# A nanobody against a DUF3168 domain-containing protein from Paracoccaceae

The nanobody covered one face of a helix, along with a neighbouring loop, on a DUF3168 domain-containing protein from Paracoccaceae. The helix offered acidic and polar side chains around a central tyrosine, and the loop was largely hydrophobic.

Target sequence: MSQFKKDISKKLADAVPGVRVVPSFNNGHYPAVVFSFRNGQREAFYKDSYGIAETELTVSIFADSYSKQTELAEYIKTDFHAFNGTIGQTRILRSEVTNSFETTLDGGKIYQEIITIRILM

Starting nanobody: EVQLVESGGGLVEAGGSLRLSCVASGLTLSKYRMAWFRQVPGQEREFVSHIGRSGYWTYYADSVKGRFTISRDNAKNAMYLQMNELKPDDTAVYYCAAEEFYGGSVTGPEEYAFWGQGTQVTVSS

Here is the predicted structure of the unmutated complex.
Amino acid sequence: MSQFKKDISKKLADAVPGVRVVPSFNNGHYPAVVFSFRNGQREAFYKDSYGIAETELTVSIFADSYSKQTELAEYIKTDFHAFNGTIGQTRILRSEVTNSFETTLDGGKIYQEIITIRILM
Amino acid sequence: EVQLVESGGGLVEAGGSLRLSCVASGLTLSKYRMAWFRQVPGQEREFVSHIGRSGYWTYYADSVKGRFTISRDNAKNAMYLQMNELKPDDTAVYYCAAEEFYGGSVTGPEEYAFWGQGTQVTVSS
């Protein structure tokens, strides 16, 4: 996993300590936070005239109650929205929550929130 | 004036229990995430436990997990720490702390804006 992805994983883990934070896949342990980046899209490497790169982070929160799901989502949204700073070796110029939506899994037994975060570097 | 006031500390034998309370004035605690920290003289404040605004998410330091339970009663503007199976190593001044804004680590003392005066917990062997 790239240093950028490791640094983002750490930022997520620090926002919700004690919660399982994993890339791409959760093996049924709840609550859990699963993160992924847009699949190597060319947009993740575009730079504007000032050399700013852009990528999209997707964060999925899984919990066995709606209240757990929404509280964990608030921690993550607040930590990432309008953020600028350095995480490990990664300098973030700005990150913003651009979208989120809620759904359920496993016949309504598992609550999920999916958060989209745009990161400028 | 904003105040957080801890109570319920005291002297207890190892294996015993205590319940700490933190009552706020000048703050509506339902708007705040809360934590307990503890400090032994000459050491940095140590994270004990965290609770979210609604009380549904909690987190514990490994040293207290399974023995301590954090809770809150927003109607009484209060937070609690039930401490069971107390050990001499739990001896410390216990502080409650509050922060309105989410972000950063929940375990760092610098992440909390408001602090109580502390209550002494002493566990004898």

Every statement about binding here comes from a computed assessment of the interface, and the structures were likewise predicted, not measured. Residues are numbered sequentially along each chain, not by an antibody scheme. A script chose the edits, all of them in the nanobody, and each round was built on and compared with the current lead, initially the starting design.

## CDR2 and the acidic side of the helix

Round 1 tried R53H/S54R/Y59L in CDR2. R53 had a salt bridge to target E74 and a backbone hydrogen bond to target E71, S54 also hydrogen-bonded to E71, and Y59 lay against target P17 and G18. The variant ranked lower and could not be placed reliably on the target. Histidine is shorter than arginine and mostly neutral, so a lost salt bridge was plausible, though any of the edits could have been responsible.

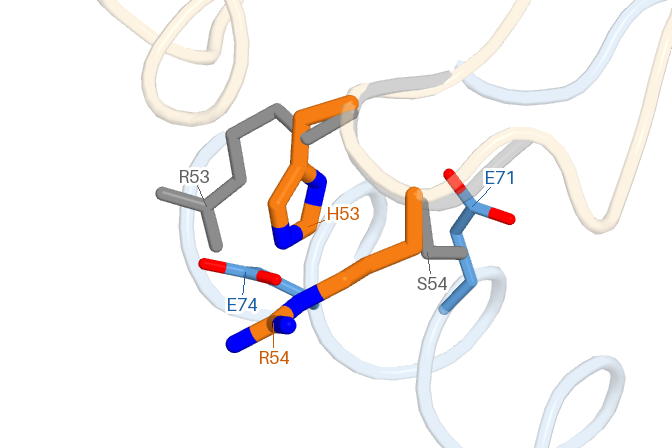
R53H and S54R overlaid on the earlier pose near target E71 and E74, with old side chains in gray, new ones in orange and target residues in blue. Each close-up shows one of several predicted models, with close polar atoms joined by dashes; a bond that most other predictions lack is treated as absent in the text.

In round 2 the edits were G52L/R53K/Y102W. G52 only grazed target E71 and Y75, R53 bridged to target E74, and Y102 in CDR3 rested on target E74, Y75 and T78. Predicted affinity decreased, and the binding mode became uncertain. Lysine kept the charge, but the added bulk at 52 or 102 may have crowded the helix.

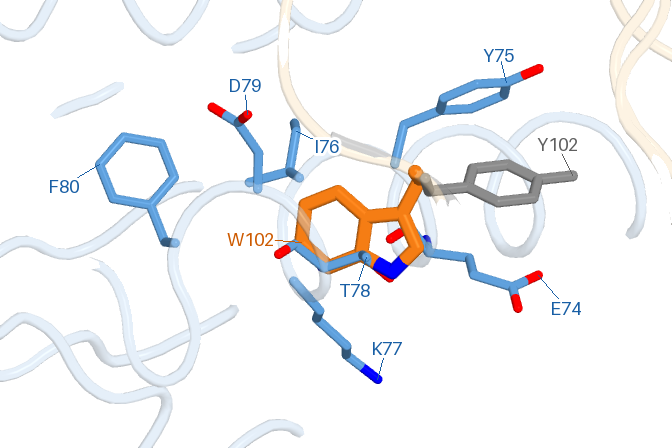
Y102W superimposed on the earlier pose, beside the target stretch from E74 to F80.

## CDR3 and the margins of the interface

Round 3 made the single edit E99S, at a CDR3 residue with no lasting contact to the target. It was predicted to be harmful. No dependable pose emerged, and the contacts did not explain why.

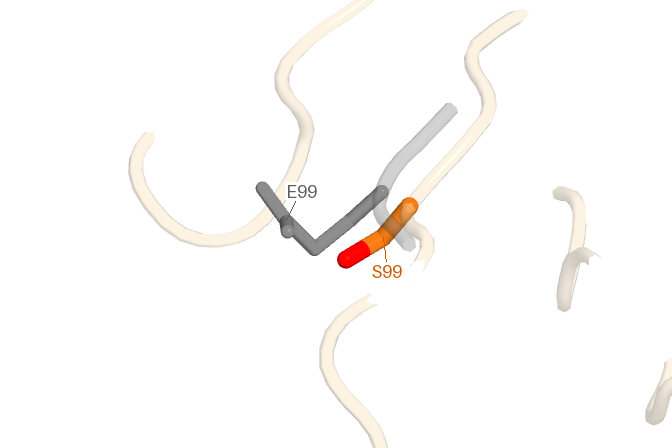
E99S, with no target residue near enough to draw.

Y112S, in round 4, replaced another CDR3 residue that lay off the interface. This design ranked lower, with its position on the target unresolved. The aromatic ring may have supported the loop from within the nanobody.

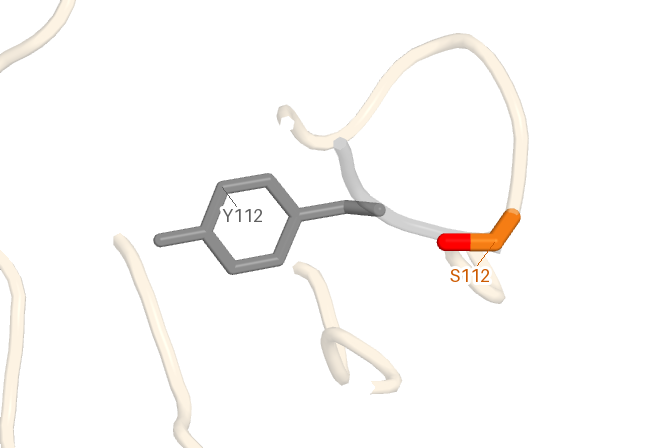
Y112S laid onto the earlier pose, with no target residue in range.

Round 5 combined G52L/Y56R/S105L. G52 brushed target E71 and Y75, Y56 leaned on target S67, and S105 just reached target D14. The combination was predicted to bind worse and gave no trustworthy pose. It shared G52L with round 2, which hinted at limited room there without isolating that edit.

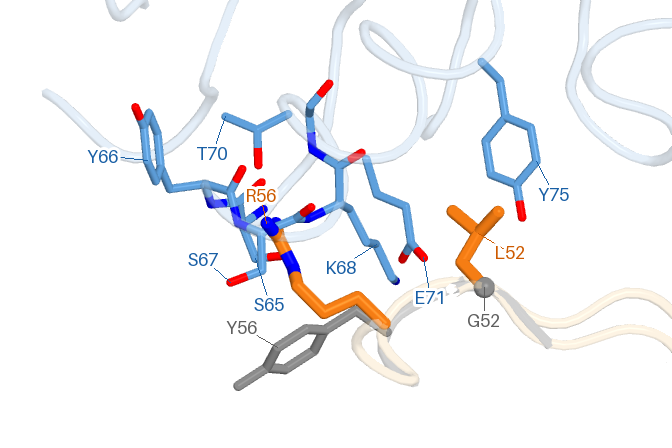
Y56R and G52L overlaid on the earlier pose, with target S65 to E71 and Y75.

Round 6 reversed a CDR3 charge with E100R, where the glutamate had no regular partner on the target. Predicted affinity fell, and the complex could not be modelled with confidence. The contacts offered no reason, but adding positive charge was evidently not enough to suit this acidic helix.

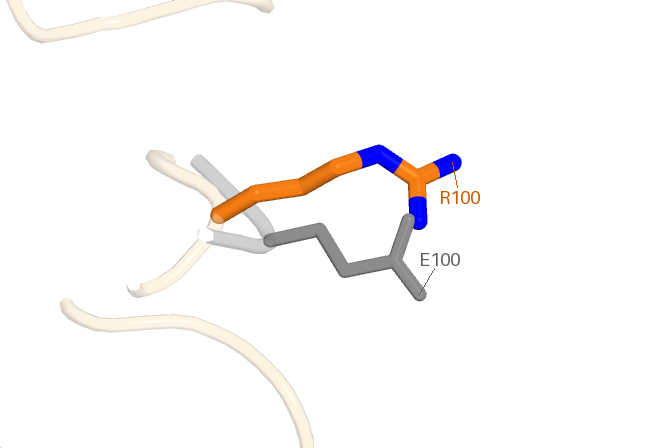
E100R, too far from the target for any of its residues to appear.

## The hydrophobic patch around target Y75

Round 7 introduced W57F/E99K/P109D. W57 in CDR2 sat against target V16, P17, V19, L72 and Y75 and made a backbone hydrogen bond to target E71. Neither E99 nor P109 touched the target consistently. The design was predicted to bind far better and became the current lead.

F57 kept all of the tryptophan's contacts and also packed against target E71, while K99 and D109 stayed off the interface. Binder R33 in CDR1 gained a salt bridge to target E74 and a hydrogen bond to target T78, and S54 added a backbone bond to E71. Binder Y102 lost its packing on target Y75, and G104 its bond to target D79. The smaller ring may have fitted better between loop and helix, or the CDR3 edits may have reshaped their loop. The credit belonged to the set.

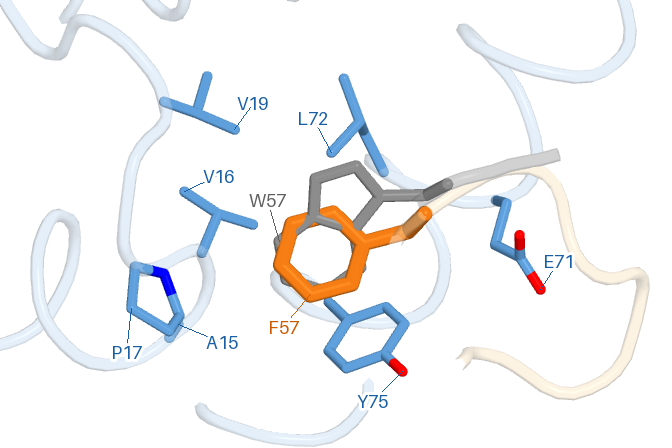
W57F among target A15, V16, P17, V19, E71, L72 and Y75.

Round 8 tested F101L alone, at a CDR3 residue lying on target E74 and T78. The edit was predicted to be helpful and was carried forward. L101 packed on target E74 and Y75, and binder R33 traded its bonds to E74 and T78 for one to the backbone of target A15. Binder H50 lost a hydrogen bond to Y75, R53 gained a backbone bond to it, and F57 reached target K68. Leucine, smaller and still hydrophobic, probably settled against the helix more easily than a flat ring.

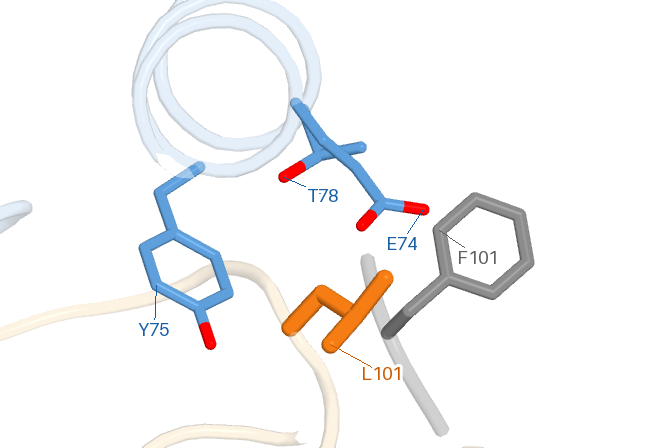
F101L next to target E74, Y75 and T78.

Round 9 applied R33L/R53H/F57R. R33 bonded to the backbone of target A15 and packed on target Y75. R53 had its salt bridge to target E74 and backbone bonds to E71 and Y75, and F57 contacted target V19, K68, E71 and L72. The variant ranked far lower, with no well-defined pose. Removing both arginines' polar side-chain contacts while putting a charge into the hydrophobic patch probably undermined the core of the site.

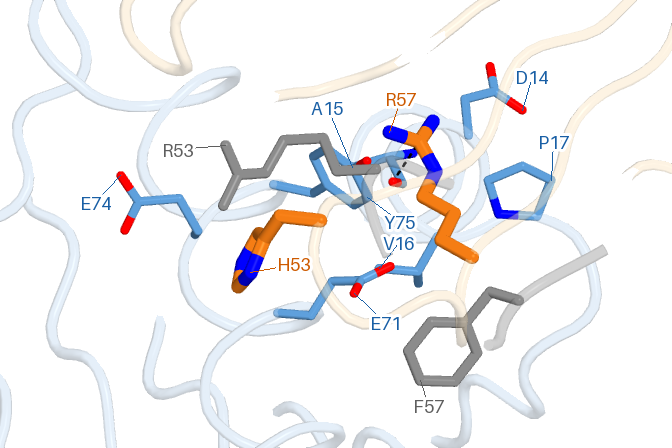
F57R and R53H with target D14 to P17, E71, E74 and Y75.

## The ends of the helix and the adjacent loop

The edits in round 10 were Y56P/G103K/G104A. Y56 now rested on target K68, G103 made a backbone hydrogen bond to target D79, and G104 skimmed target D14 and D79. Predicted affinity decreased sharply, and no reliable placement was found. Proline restricts the backbone and lacks an amide hydrogen, so it may have distorted CDR2. Replacing both glycines could also have strained CDR3.

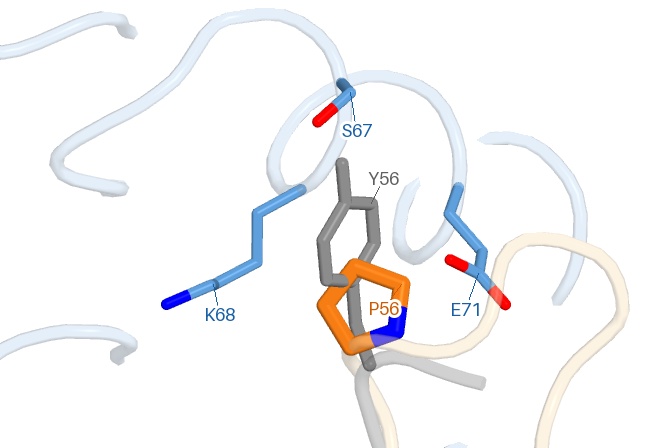
Y56P near target S67, K68 and E71.

Round 11 brought S54R/Y102P/S105D. S54 bonded to target E71 through both side chain and backbone, Y102 packed on target T78, and S105 lay at the edge of target D14. This design was predicted to bind worse.

R54 kept the backbone bond to E71, packed against it and made new contacts with target T70. Binder Y56 gained contacts with target S67 and E71, and F57 exchanged target K68 for V16. However, P102 scarcely reached T78, and D105 placed a negative charge close to D14. That repulsion, or a proline-stiffened CDR3, may have outweighed the added contacts.

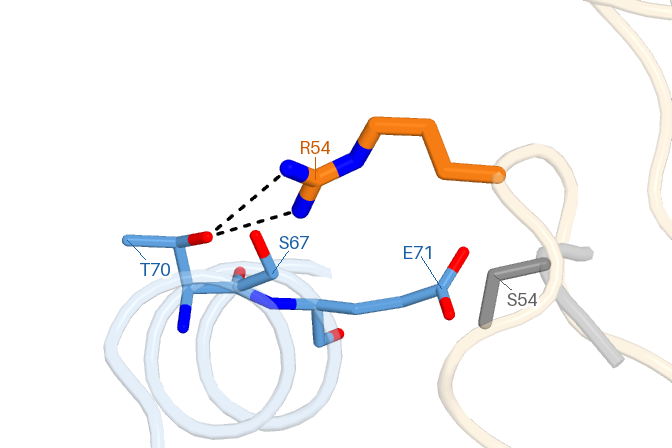
S54R alongside target S67, T70 and E71.

In round 12, F57Q/Y59I/S105N changed the ring lying on target V19, K68, E71 and L72, the tyrosine covering target P17 and G18, and the serine near target D14. The set was predicted to be very harmful and left the pose in doubt. As in round 9, a polar residue had replaced F57, consistent with this patch preferring a hydrophobic ring, although neither round tested that alone.

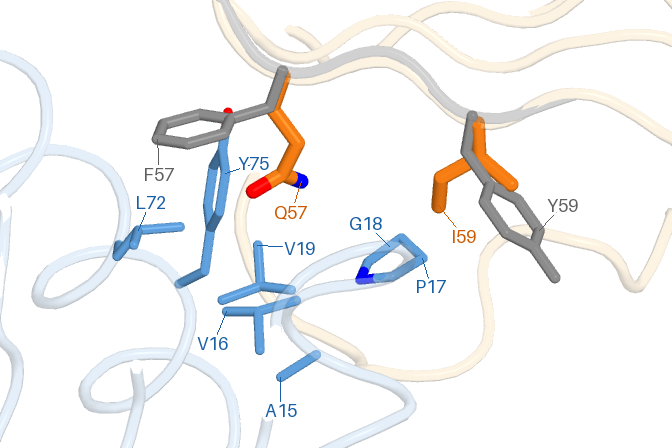
F57Q and Y59I superimposed on the earlier pose, with target A15 to V19, L72 and Y75.

Round 13 tried G108R, at a CDR3 position with no persistent target contact. It was predicted to be harmless but no help, and was not kept. R108 also stayed clear of the target. Binder R33 returned to target E74 and T78 and H50 to target Y75, while several contacts gained in round 8 or held by L101 slipped away. These alternative arrangements seemed roughly equivalent.

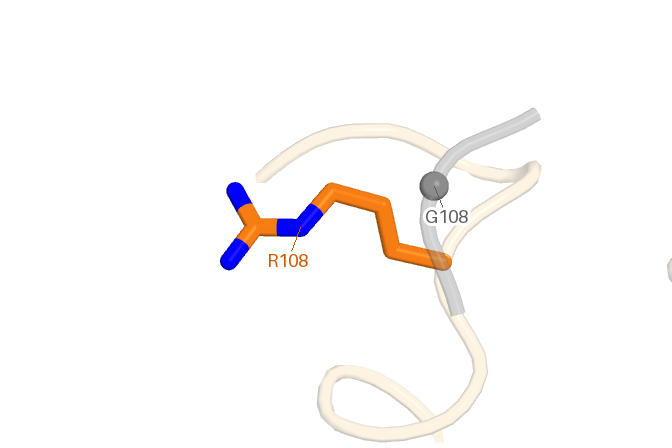
G108R, with no target residue close enough to show.

Round 14 made Y56S/Y102R/G108R. Y56 had been packing on target K68 and Y102 on target T78, with G108 away from the interface. Predicted affinity increased, and this became the current lead.

S56 hydrogen-bonded to target S67, made a backbone bond to target E71 and fitted against S67, K68 and E71. R102 only brushed T78, and R108 found no partner. A small hydroxyl side chain plausibly let CDR2 sit closer to the polar start of the helix. G108R had made little difference alone, which pointed toward the other two edits without separating them.

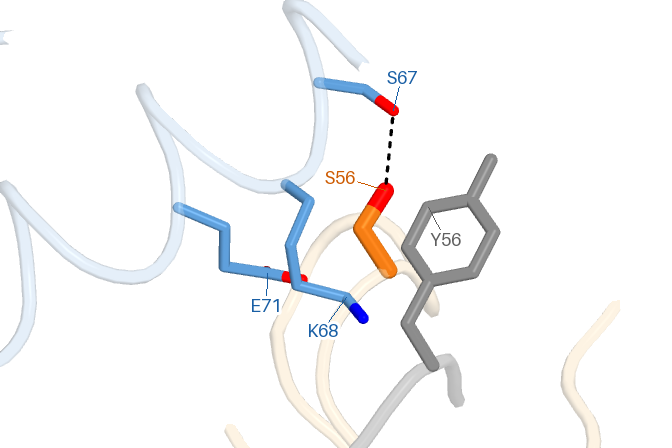
Y56S beside target S67, K68 and E71.

## Around target Y75 and T78

Round 15 tested H50E/Y59L/G103H. H50 hydrogen-bonded to target Y75, Y59 covered target P17 and G18, and G103 made a backbone-to-backbone bond with target T78. The design was predicted to bind much worse, and its pose was unreliable. An acid facing an acidic helix, the loss of the ring over P17, or bulk at 103 could each have contributed.

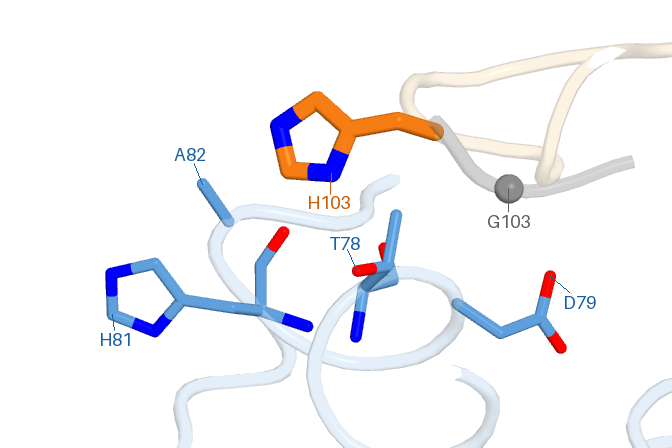
G103H near target T78, D79, H81 and A82.

I51L, in round 16, altered a CDR2 residue that only just reached target Y75. It ranked lower. L51 made no consistent target contact, but so marginal a loss explained little. Isoleucine's branching may have helped hold CDR2 in shape.

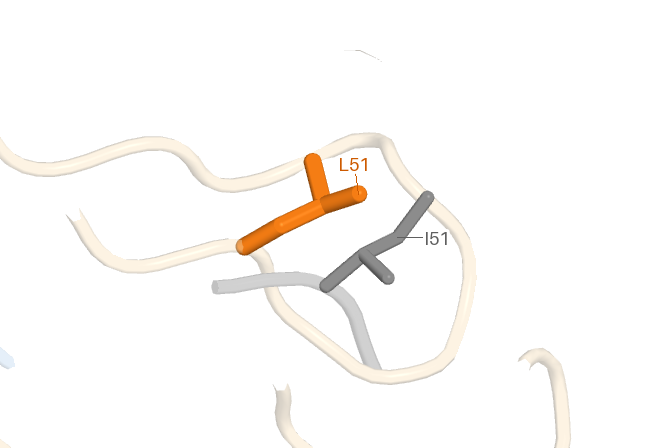
I51L, with no target residue within drawing distance.

Round 17 tried G103A on the glycine whose backbone bonded to that of target T78. Predicted affinity was about unchanged, so the current lead stood. A103 packed on target D79 in place of that bond, suggesting an even trade and room for a methyl group.

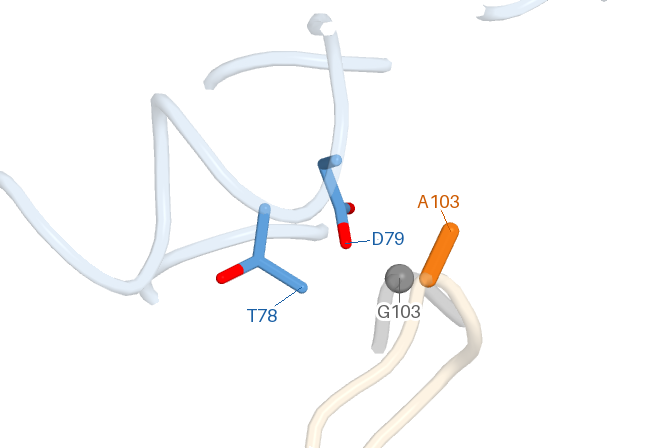
G103A beside target T78 and D79.

## The whole interface

The best design came from round 14 and carried Y56S/W57F/E99K/F101L/Y102R/G108R/P109D. It ranked far higher than the start, with a confidently predicted interface.

Final nanobody: EVQLVESGGGLVEAGGSLRLSCVASGLTLSKYRMAWFRQVPGQEREFVSHIGRSGSFTYYADSVKGRFTISRDNAKNAMYLQMNELKPDDTAVYYCAAKELRGGSVTRDEEYAFWGQGTQVTVSS

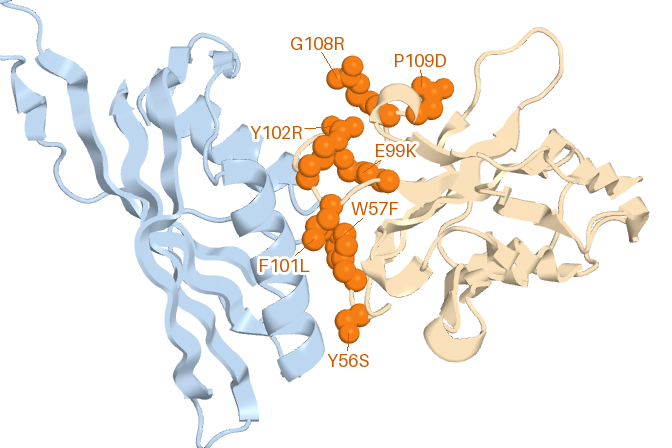
The final complex, with the target in pale blue, the binder in pale orange and side chains that differ from the start as orange spheres.

## What this target wants

The predictions favored a hydrophobic ring at binder position 57, with phenylalanine covering target V16, P17, V19, L72 and Y75. Binder Y59 and V106 extended that cover over target P17. At 101, leucine was preferred to phenylalanine against the helix, the only gain traced to a single edit.

Along the helix, the favored design paired binder R33 and R53 with target E74, and H50 with target Y75. Small hydroxyl residues at 54 and 56 bonded to target E71 and S67. Glycines at 103 and 104 offered their backbones to target T78 and D79, with alanine tolerated at 103.

The predictions argued against polar or charged residues at 57, replacing the arginines, bulk at 52 or 103, proline at 56 or 102, and acids near target D14 or Y75, though all of these were tested only in combinations. Residues with little or no target contact also needed care, since I51L, E99S, E100R and Y112S each lowered predicted affinity on their own.